User: The target is a DUF2922 family protein from Enterococcus pallens: MNRVVKLVSLFRNGAGKSQTWSLNNPDTTKTPSQIKGLLEEMSKLNLFQKDGIRLFDTVVSAKYVETIETPIFEEVPVTR
The starting antibody Fv is: VH: QVQLVQSGAEVKKPGASVKVSCKGSGYTFTDYFMHWVRQAPGQRLEWIGEINPDNRVTKYNQKFKGRVTLTVDISASTAYMELSSLRSEDTAVYYCARSTLLGAFLIWGQGTLVTVSS VL: DVVMTQSPLSLPVTPGEPASISCRSSQSFNNPMALASLNWYLQKPGQSPQLLIYGLANRASGVPDRFSGSGSGTDFTLKISRVEAEDVGVYYCMQSYSRSPTFGQGTKVEIK

The two are predicted to dock like this:
Amino acid sequence: MNRVVKLVSLFRNGAGKSQTWSLNNPDTTKTPSQIKGLLEEMSKLNLFQKDGIRLFDTVVSAKYVETIETPIFEEVPVTR
Amino acid sequence: QVQLVQSGAEVKKPGASVKVSCKGSGYTFTDYFMHWVRQAPGQRLEWIGEINPDNRVTKYNQKFKGRVTLTVDISASTAYMELSSLRSEDTAVYYCARSTLLGAFLIWGQGTLVTVSS
Amino acid sequence: DVVMTQSPLSLPVTPGEPASISCRSSQSFNNPMALASLNWYLQKPGQSPQLLIYGLANRASGVPDRFSGSGSGTDFTLKISRVEAEDVGVYYCMQSYSRSPTFGQGTKVEIK
């Protein structure tokens, strides 16, 4: 069983359009308030912009997305 | 004004323990992580660990795990670092630092010199 | 642990001239959160460290605009466009993205 957790965040960019961003293997020990504050700190940085438009202007939402892969079968390559 | 004020210098013998305090003022103590960092003479800054005062969850540098304990007294807005089984190489200035949630250490205490000598 | 390697370790400077300090990480920093966790500190003689640059390129409050940060991947740079006498001290890069924040060895900037 392969288990991957992502923090999936939705931002509004500087032009008001949706901007999704995700982080693999997040620190899940942060409280919801701390996660919101962290994302708000990231949105205030003057680092991430394209053509004068900020990529992460307003924090809209965040969630954890867990993906579980359970193998059913996997064929072994045929040796000749 | 946001300030971190640390307890005074300590002189200890090998094998003893030391507990350094760090009192925060001018901000909501539970909103920010408290970190501890040390600097041995002539050496780089070395992160010891952090505590989330909101839920008391800690993380430690593996180098110190088993010898360091971070605690908080929220009512006193004070963080504590206790380091046990002291060795001469633990002689250093110990700093507390309040981080932003992205981990920038914006506010630093004045430092506490801990000297370990026989 | 992510190893941060600074060069040079000693940087004698002439006031009024530019200076550049390099920091290289043992892991690539190619996502926004990792770049947002790259910081620089100045420790002036006899003082606590002070935050200089946070989030790769953002100056902390009160830091003059002669200081700038940049970089990507594994290579990061702090530049001082015109060194002043008050800029002497030890400069540290730091990453706070991984489980354990780590500092570079420090670059001692001094007037020659």
Where do they meet?

Model: All structures and binding effects here are computed predictions, not measurements. Numbering runs sequentially along each chain, and residues without a VH or VL label are the target's.

VH CDR3 lies against a helix bearing Gln34, Gly37, Leu38, Glu41 and Met42, while VH CDR1 and CDR2 meet a polar loop around Thr29 and Lys30. VL covers a hydrophobic surface that includes Trp21, Leu23, Leu45, Leu47, Phe48 and Phe56.

User: What does the mutation VL N31D do?

Model: VL Asn31, in CDR1, only grazes Trp21. The candidate is predicted to bind better and becomes the parent. The aspartate grazes Leu23 too, while VH Asp54 gains a hydrogen bond to Thr31 and VL Asn58 reaches Leu45, so the benefit may be indirect.

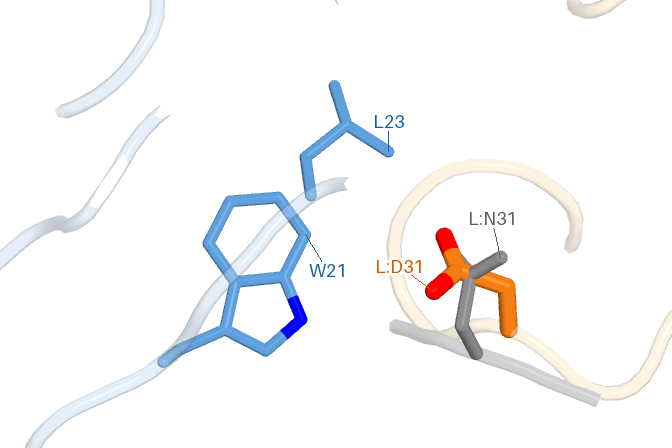
VL N31D beside Trp21 and Leu23, with the old side chain gray, the new one orange and target residues blue. The close-ups each come from a single predicted structure, whose polar contacts are dashed; the discussion ignores those that don't recur across predictions.

User: What about VH V57Y with VL L35P?

Model: VH Val57, in CDR2, rests against Thr29, and VL Leu35, in CDR1, brushes Leu47. By the model, this pair is far less likely to bind, so the parent stays. No reliable complex emerges. Tyrosine may crowd the target loop, or proline may distort VL CDR1.

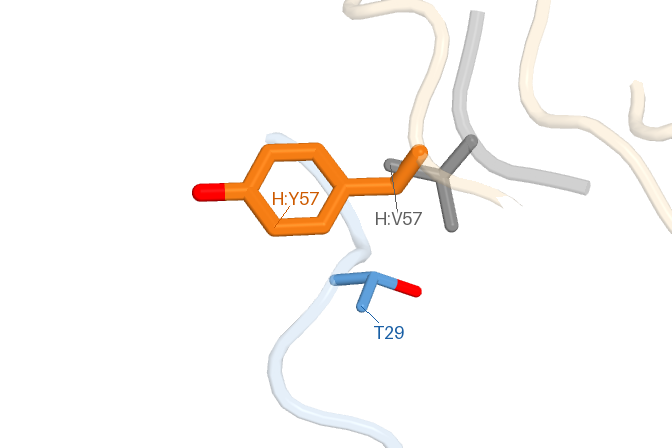
VH V57Y beside Thr29.

User: And VH D54Q with VL P32M?

Model: VH Asp54, in CDR2, hydrogen-bonds to Thr31, and VL Pro32, in CDR1, contacts Phe48 and Phe56. Predicted binding is better, and both mutations carry forward. Glutamine keeps the bond and reaches Gln34, while methionine adds Trp21 to the two phenylalanines. Longer side chains plausibly fill both sites better, though their contributions cannot be separated.

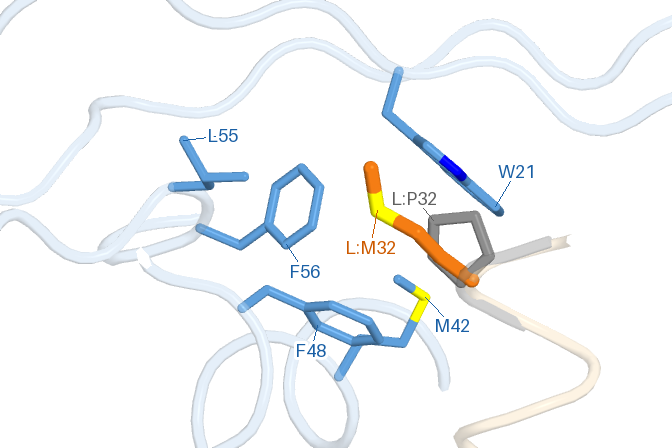
VL P32M among Trp21, Met42, Phe48, Leu55 and Phe56.

User: How does VH L101H fare?

Model: VH Leu101, in CDR3, lies against Gln34, Gly37, Leu38 and Glu41, its backbone hydrogen-bonded to Glu41. The model makes this candidate more likely to bind, and it becomes the parent. The contacts are unchanged and do not explain the gain. Perhaps a polar ring suits the flanking Gln34 and Glu41.

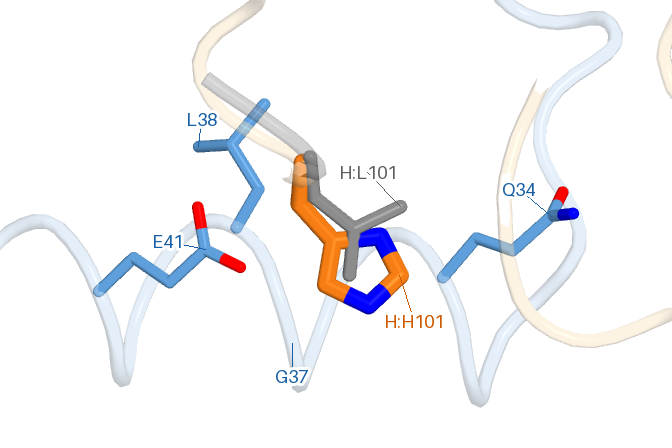
VH L101H against Gln34, Gly37, Leu38 and Glu41.

User: What happens with VH L102Y and VL M32K?

Model: VH Leu102, in CDR3, touches Leu38, Glu41, Met42 and Leu45, with a backbone hydrogen bond to Glu41. VL Met32 contacts Phe48 and Phe56 in this parent. The pair is predicted to bind worse and is dropped. Tyrosine loses Leu38, Met42 and the bond. Lysine loses Phe56 but bonds to the Leu47 backbone. Despite new contacts elsewhere, poorer hydrophobic packing at either site could be responsible.

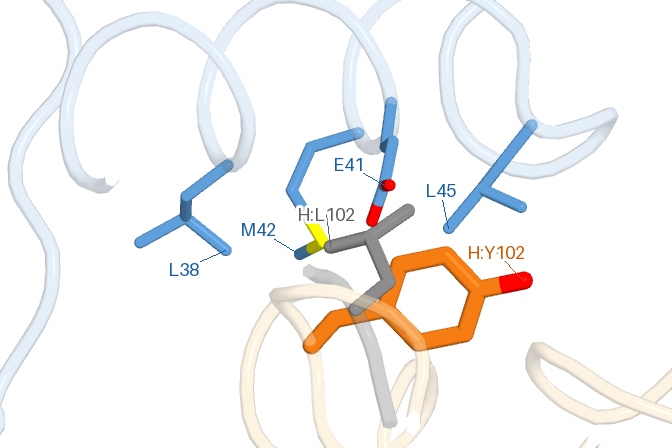
VH L102Y beside Leu38, Glu41, Met42 and Leu45.

User: What about VH V57D with VH H101W?

Model: VH Val57 touches Thr29, and VH His101 lies along the helix from Gln34 to Glu41. Binding is predicted to be far worse, so the parent stands. The model cannot place the antibody with confidence. Tryptophan may be too large over Gly37, or aspartate may be repelled by Asp27 in the target loop.

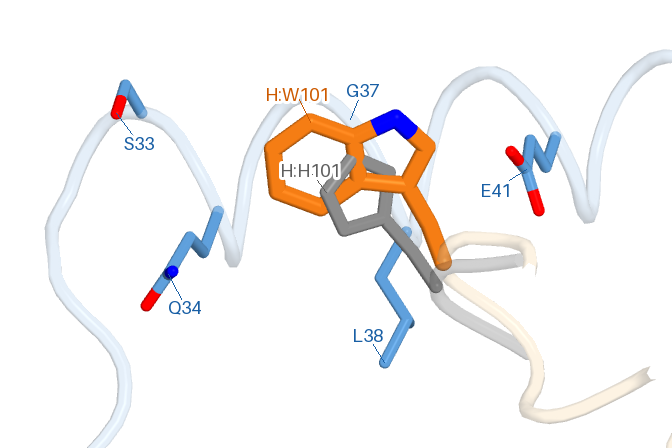
VH H101W beside Ser33, Gln34, Gly37, Leu38 and Glu41.

User: And VH F33Q with VL M33K?

Model: Each sits in its chain's CDR1. VH Phe33 leans on Lys30, and VL Met33 on Trp21, Leu23 and Leu38. Predicted binding is about the same, and neither is kept. Glutamine hydrogen-bonds to Lys30. Lysine loses Leu38 but keeps Trp21 and Leu23, probably through its hydrocarbon stem. Both may be tolerated, or their effects may cancel.

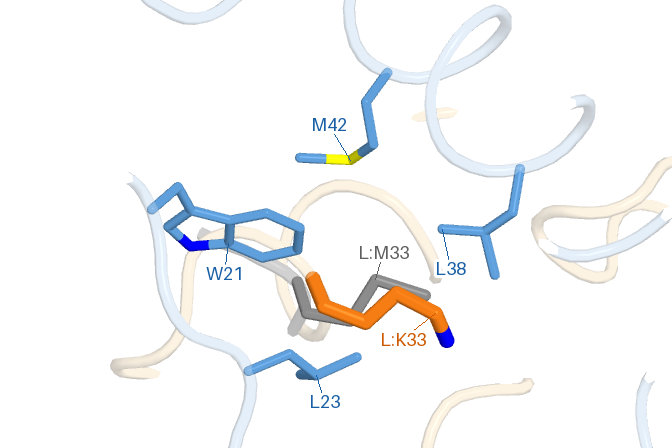
VL M33K among Trp21, Leu23, Leu38 and Met42.

User: What does VL L56I do?

Model: VL Leu56, in CDR2, contacts Leu47. The candidate is about as likely to bind, by the model, and the parent remains. Isoleucine also meets Leu47, suggesting that either aliphatic shape serves.

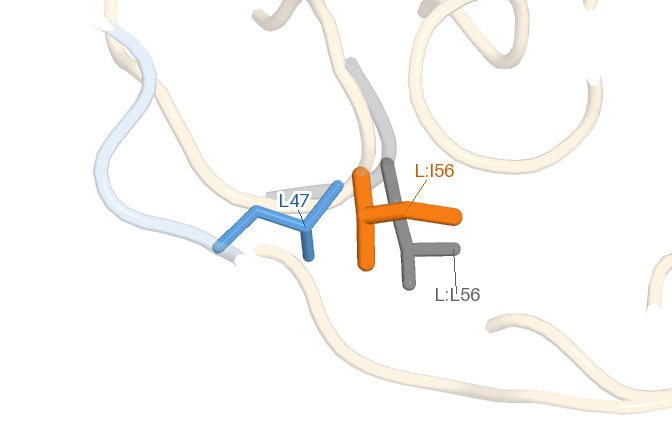
VL L56I beside Leu47.

User: How about VH N55T?

Model: VH Asn55, in CDR2, hydrogen-bonds to the Thr29 backbone. The prediction hardly moves, so asparagine stays. Threonine loses the bond and only skims Thr29 and Thr31. The bond may matter little, or a new contact between VL Ala36 and Met42 may compensate.

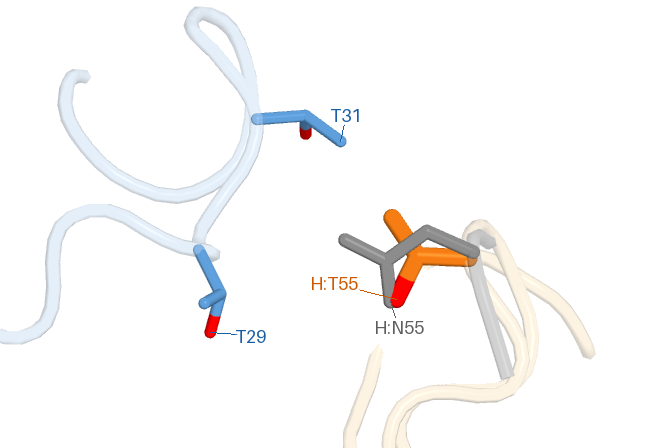
VH N55T near Thr29 and Thr31.

User: What happens with VH L102F?

Model: VH Leu102 sits among Leu38, Glu41, Met42 and Leu45. With phenylalanine, the antibody is predicted to bind worse, so leucine stays. All those contacts survive, as does the backbone bond to Glu41, so they do not explain the decline. A larger, rigid ring may fit less comfortably.

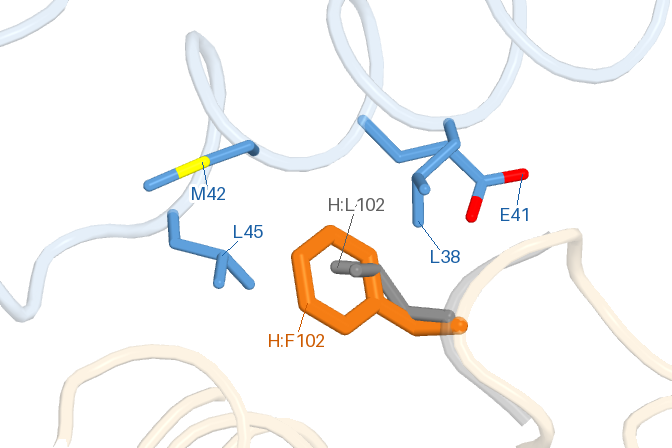
VH L102F beside Leu38, Glu41, Met42 and Leu45.

User: And VH N55D with VH L102Y?

Model: VH Asn55 bonds to the Thr29 backbone, and VH Leu102 touches Leu38, Glu41, Met42 and Leu45. The model finds this candidate far less likely to bind, and it is set aside. Both positions lose their hydrogen bonds, and tyrosine again loses Leu38 and Met42. The ring probably fits poorly. Since VH N55T loses the same Thr29 bond without apparent cost, any further penalty from aspartate may reflect its charge.

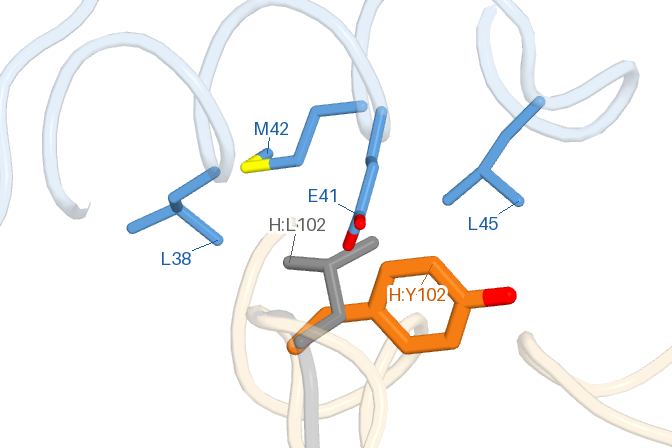
VH L102Y with Leu38, Glu41, Met42 and Leu45.

User: What about VH T30V?

Model: VH Thr30, in CDR1, scarcely reaches Gln34. Predicted binding is essentially unchanged, and the parent stays. Valine makes the same marginal contact, so the hydroxyl seems unimportant.

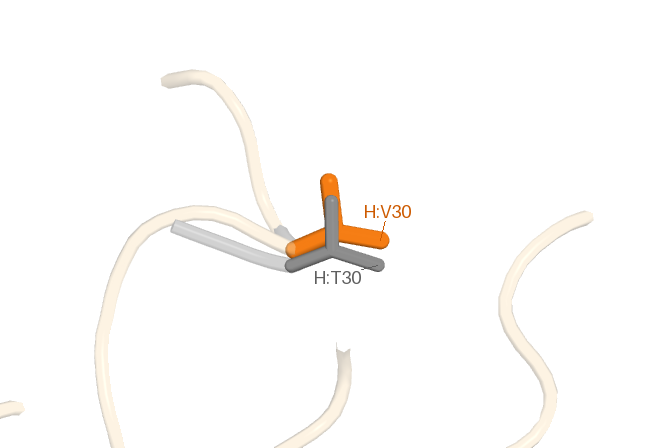
VH T30V, with no target residue close enough to draw.

User: And VH T30L?

Model: This replaces the same threonine near Gln34. The candidate is predicted to bind about as well and is not kept. Leucine also just brushes Gln34, so the position is probably too peripheral to matter much.

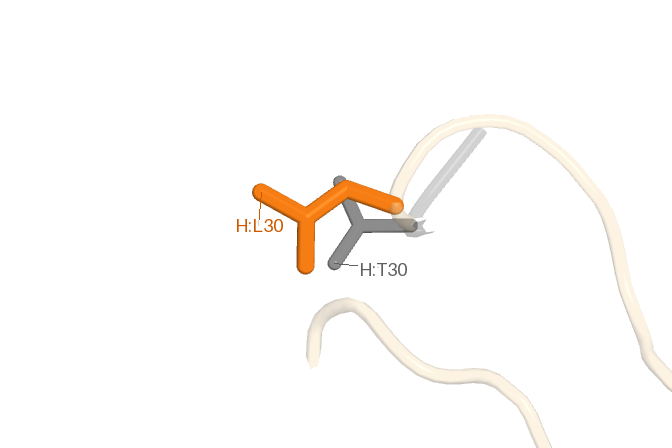
VH T30L, with no target residue near enough to show.

User: How does VL M32V fare?

Model: VL Met32 rests against Phe48 and Phe56. The model puts the candidate level with the parent, so methionine stays. Valine keeps both and adds Trp21 and Met42, suggesting that this patch accepts different hydrophobic shapes and that extra contacts need not help.

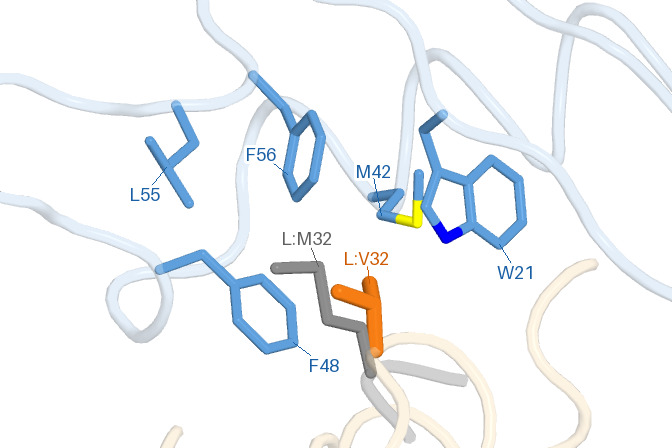
VL M32V among Trp21, Met42, Phe48, Leu55 and Phe56.

User: What does VH T100Y do?

Model: VH Thr100, in CDR3, lightly touches Glu41. This candidate is less likely to bind, by the model, and is dropped. Tyrosine makes fuller contact with Glu41, while VL Asn58 loses its packing against Asn46. That loss also appears in neutral candidates, so the contacts offer no clear explanation. The ring's bulk may disturb the loop.

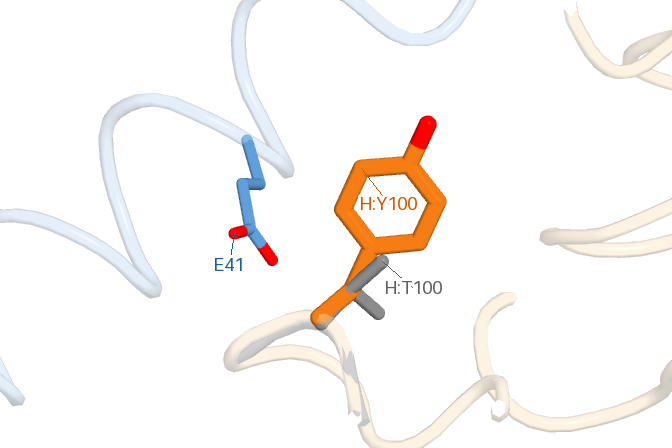
VH T100Y beside Glu41.

User: And VL Y54W?

Model: VL Tyr54, a framework residue, lies against Leu45. Little changes in predicted binding, and the parent remains. Tryptophan covers Leu45 too, so either aromatic face appears adequate.

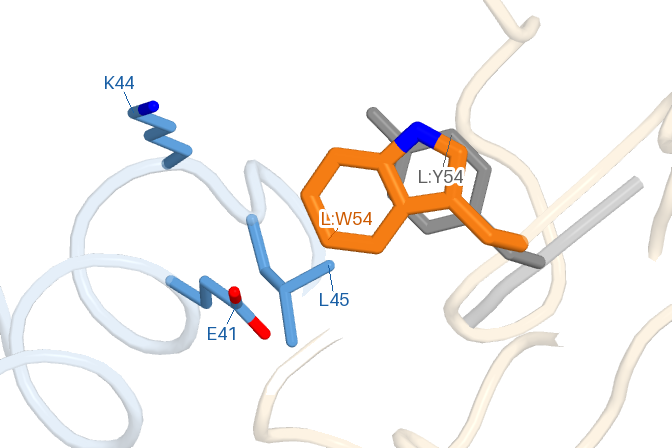
VL Y54W near Glu41, Lys44 and Leu45.

User: Which candidate is best overall?

Model: The one carrying VH D54Q, VH L101H, VL N31D and VL P32M. It is predicted to bind far better than the start, with a confidently modelled interface.
Its sequence is: VH: QVQLVQSGAEVKKPGASVKVSCKGSGYTFTDYFMHWVRQAPGQRLEWIGEINPQNRVTKYNQKFKGRVTLTVDISASTAYMELSSLRSEDTAVYYCARSTHLGAFLIWGQGTLVTVSS VL: DVVMTQSPLSLPVTPGEPASISCRSSQSFNDMMALASLNWYLQKPGQSPQLLIYGLANRASGVPDRFSGSGSGTDFTLKISRVEAEDVGVYYCMQSYSRSPTFGQGTKVEIK

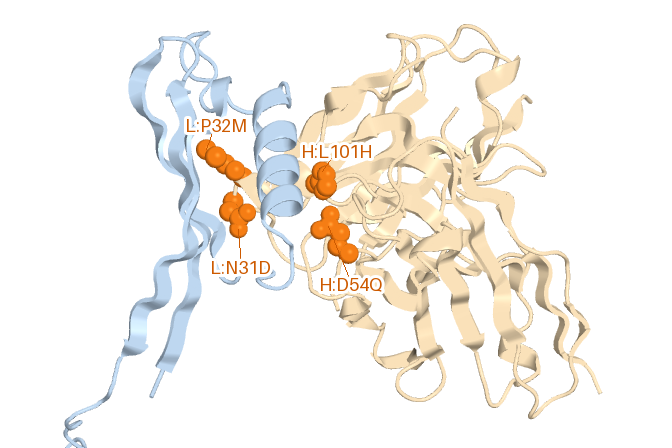
The final complex, with the target pale blue, the antibody pale orange and side chains that differ from the start as orange spheres.

User: What does this target want from a binder?

Model: Against the helix, the predictions favor histidine at VH 101 and leucine at VH 102, both with backbone hydrogen bonds to Glu41. Over Phe48 and Phe56, methionine or valine serves at VL 32, with aspartate favored at neighboring VL 31. An aromatic at VL 54 and an aliphatic at VL 56 cover Leu45 and Leu47. At the polar loop, glutamine at VH 54 bonds to Thr31, though its predicted benefit is seen only together with VL P32M.

The predictions disfavor aromatic rings at VH 102 and tyrosine at VH 100. Tyrosine or aspartate at VH 57, aspartate at VH 55, tryptophan at VH 101, lysine at VL 32 and proline at VL 35 also warrant caution, although each appears only alongside another mutation.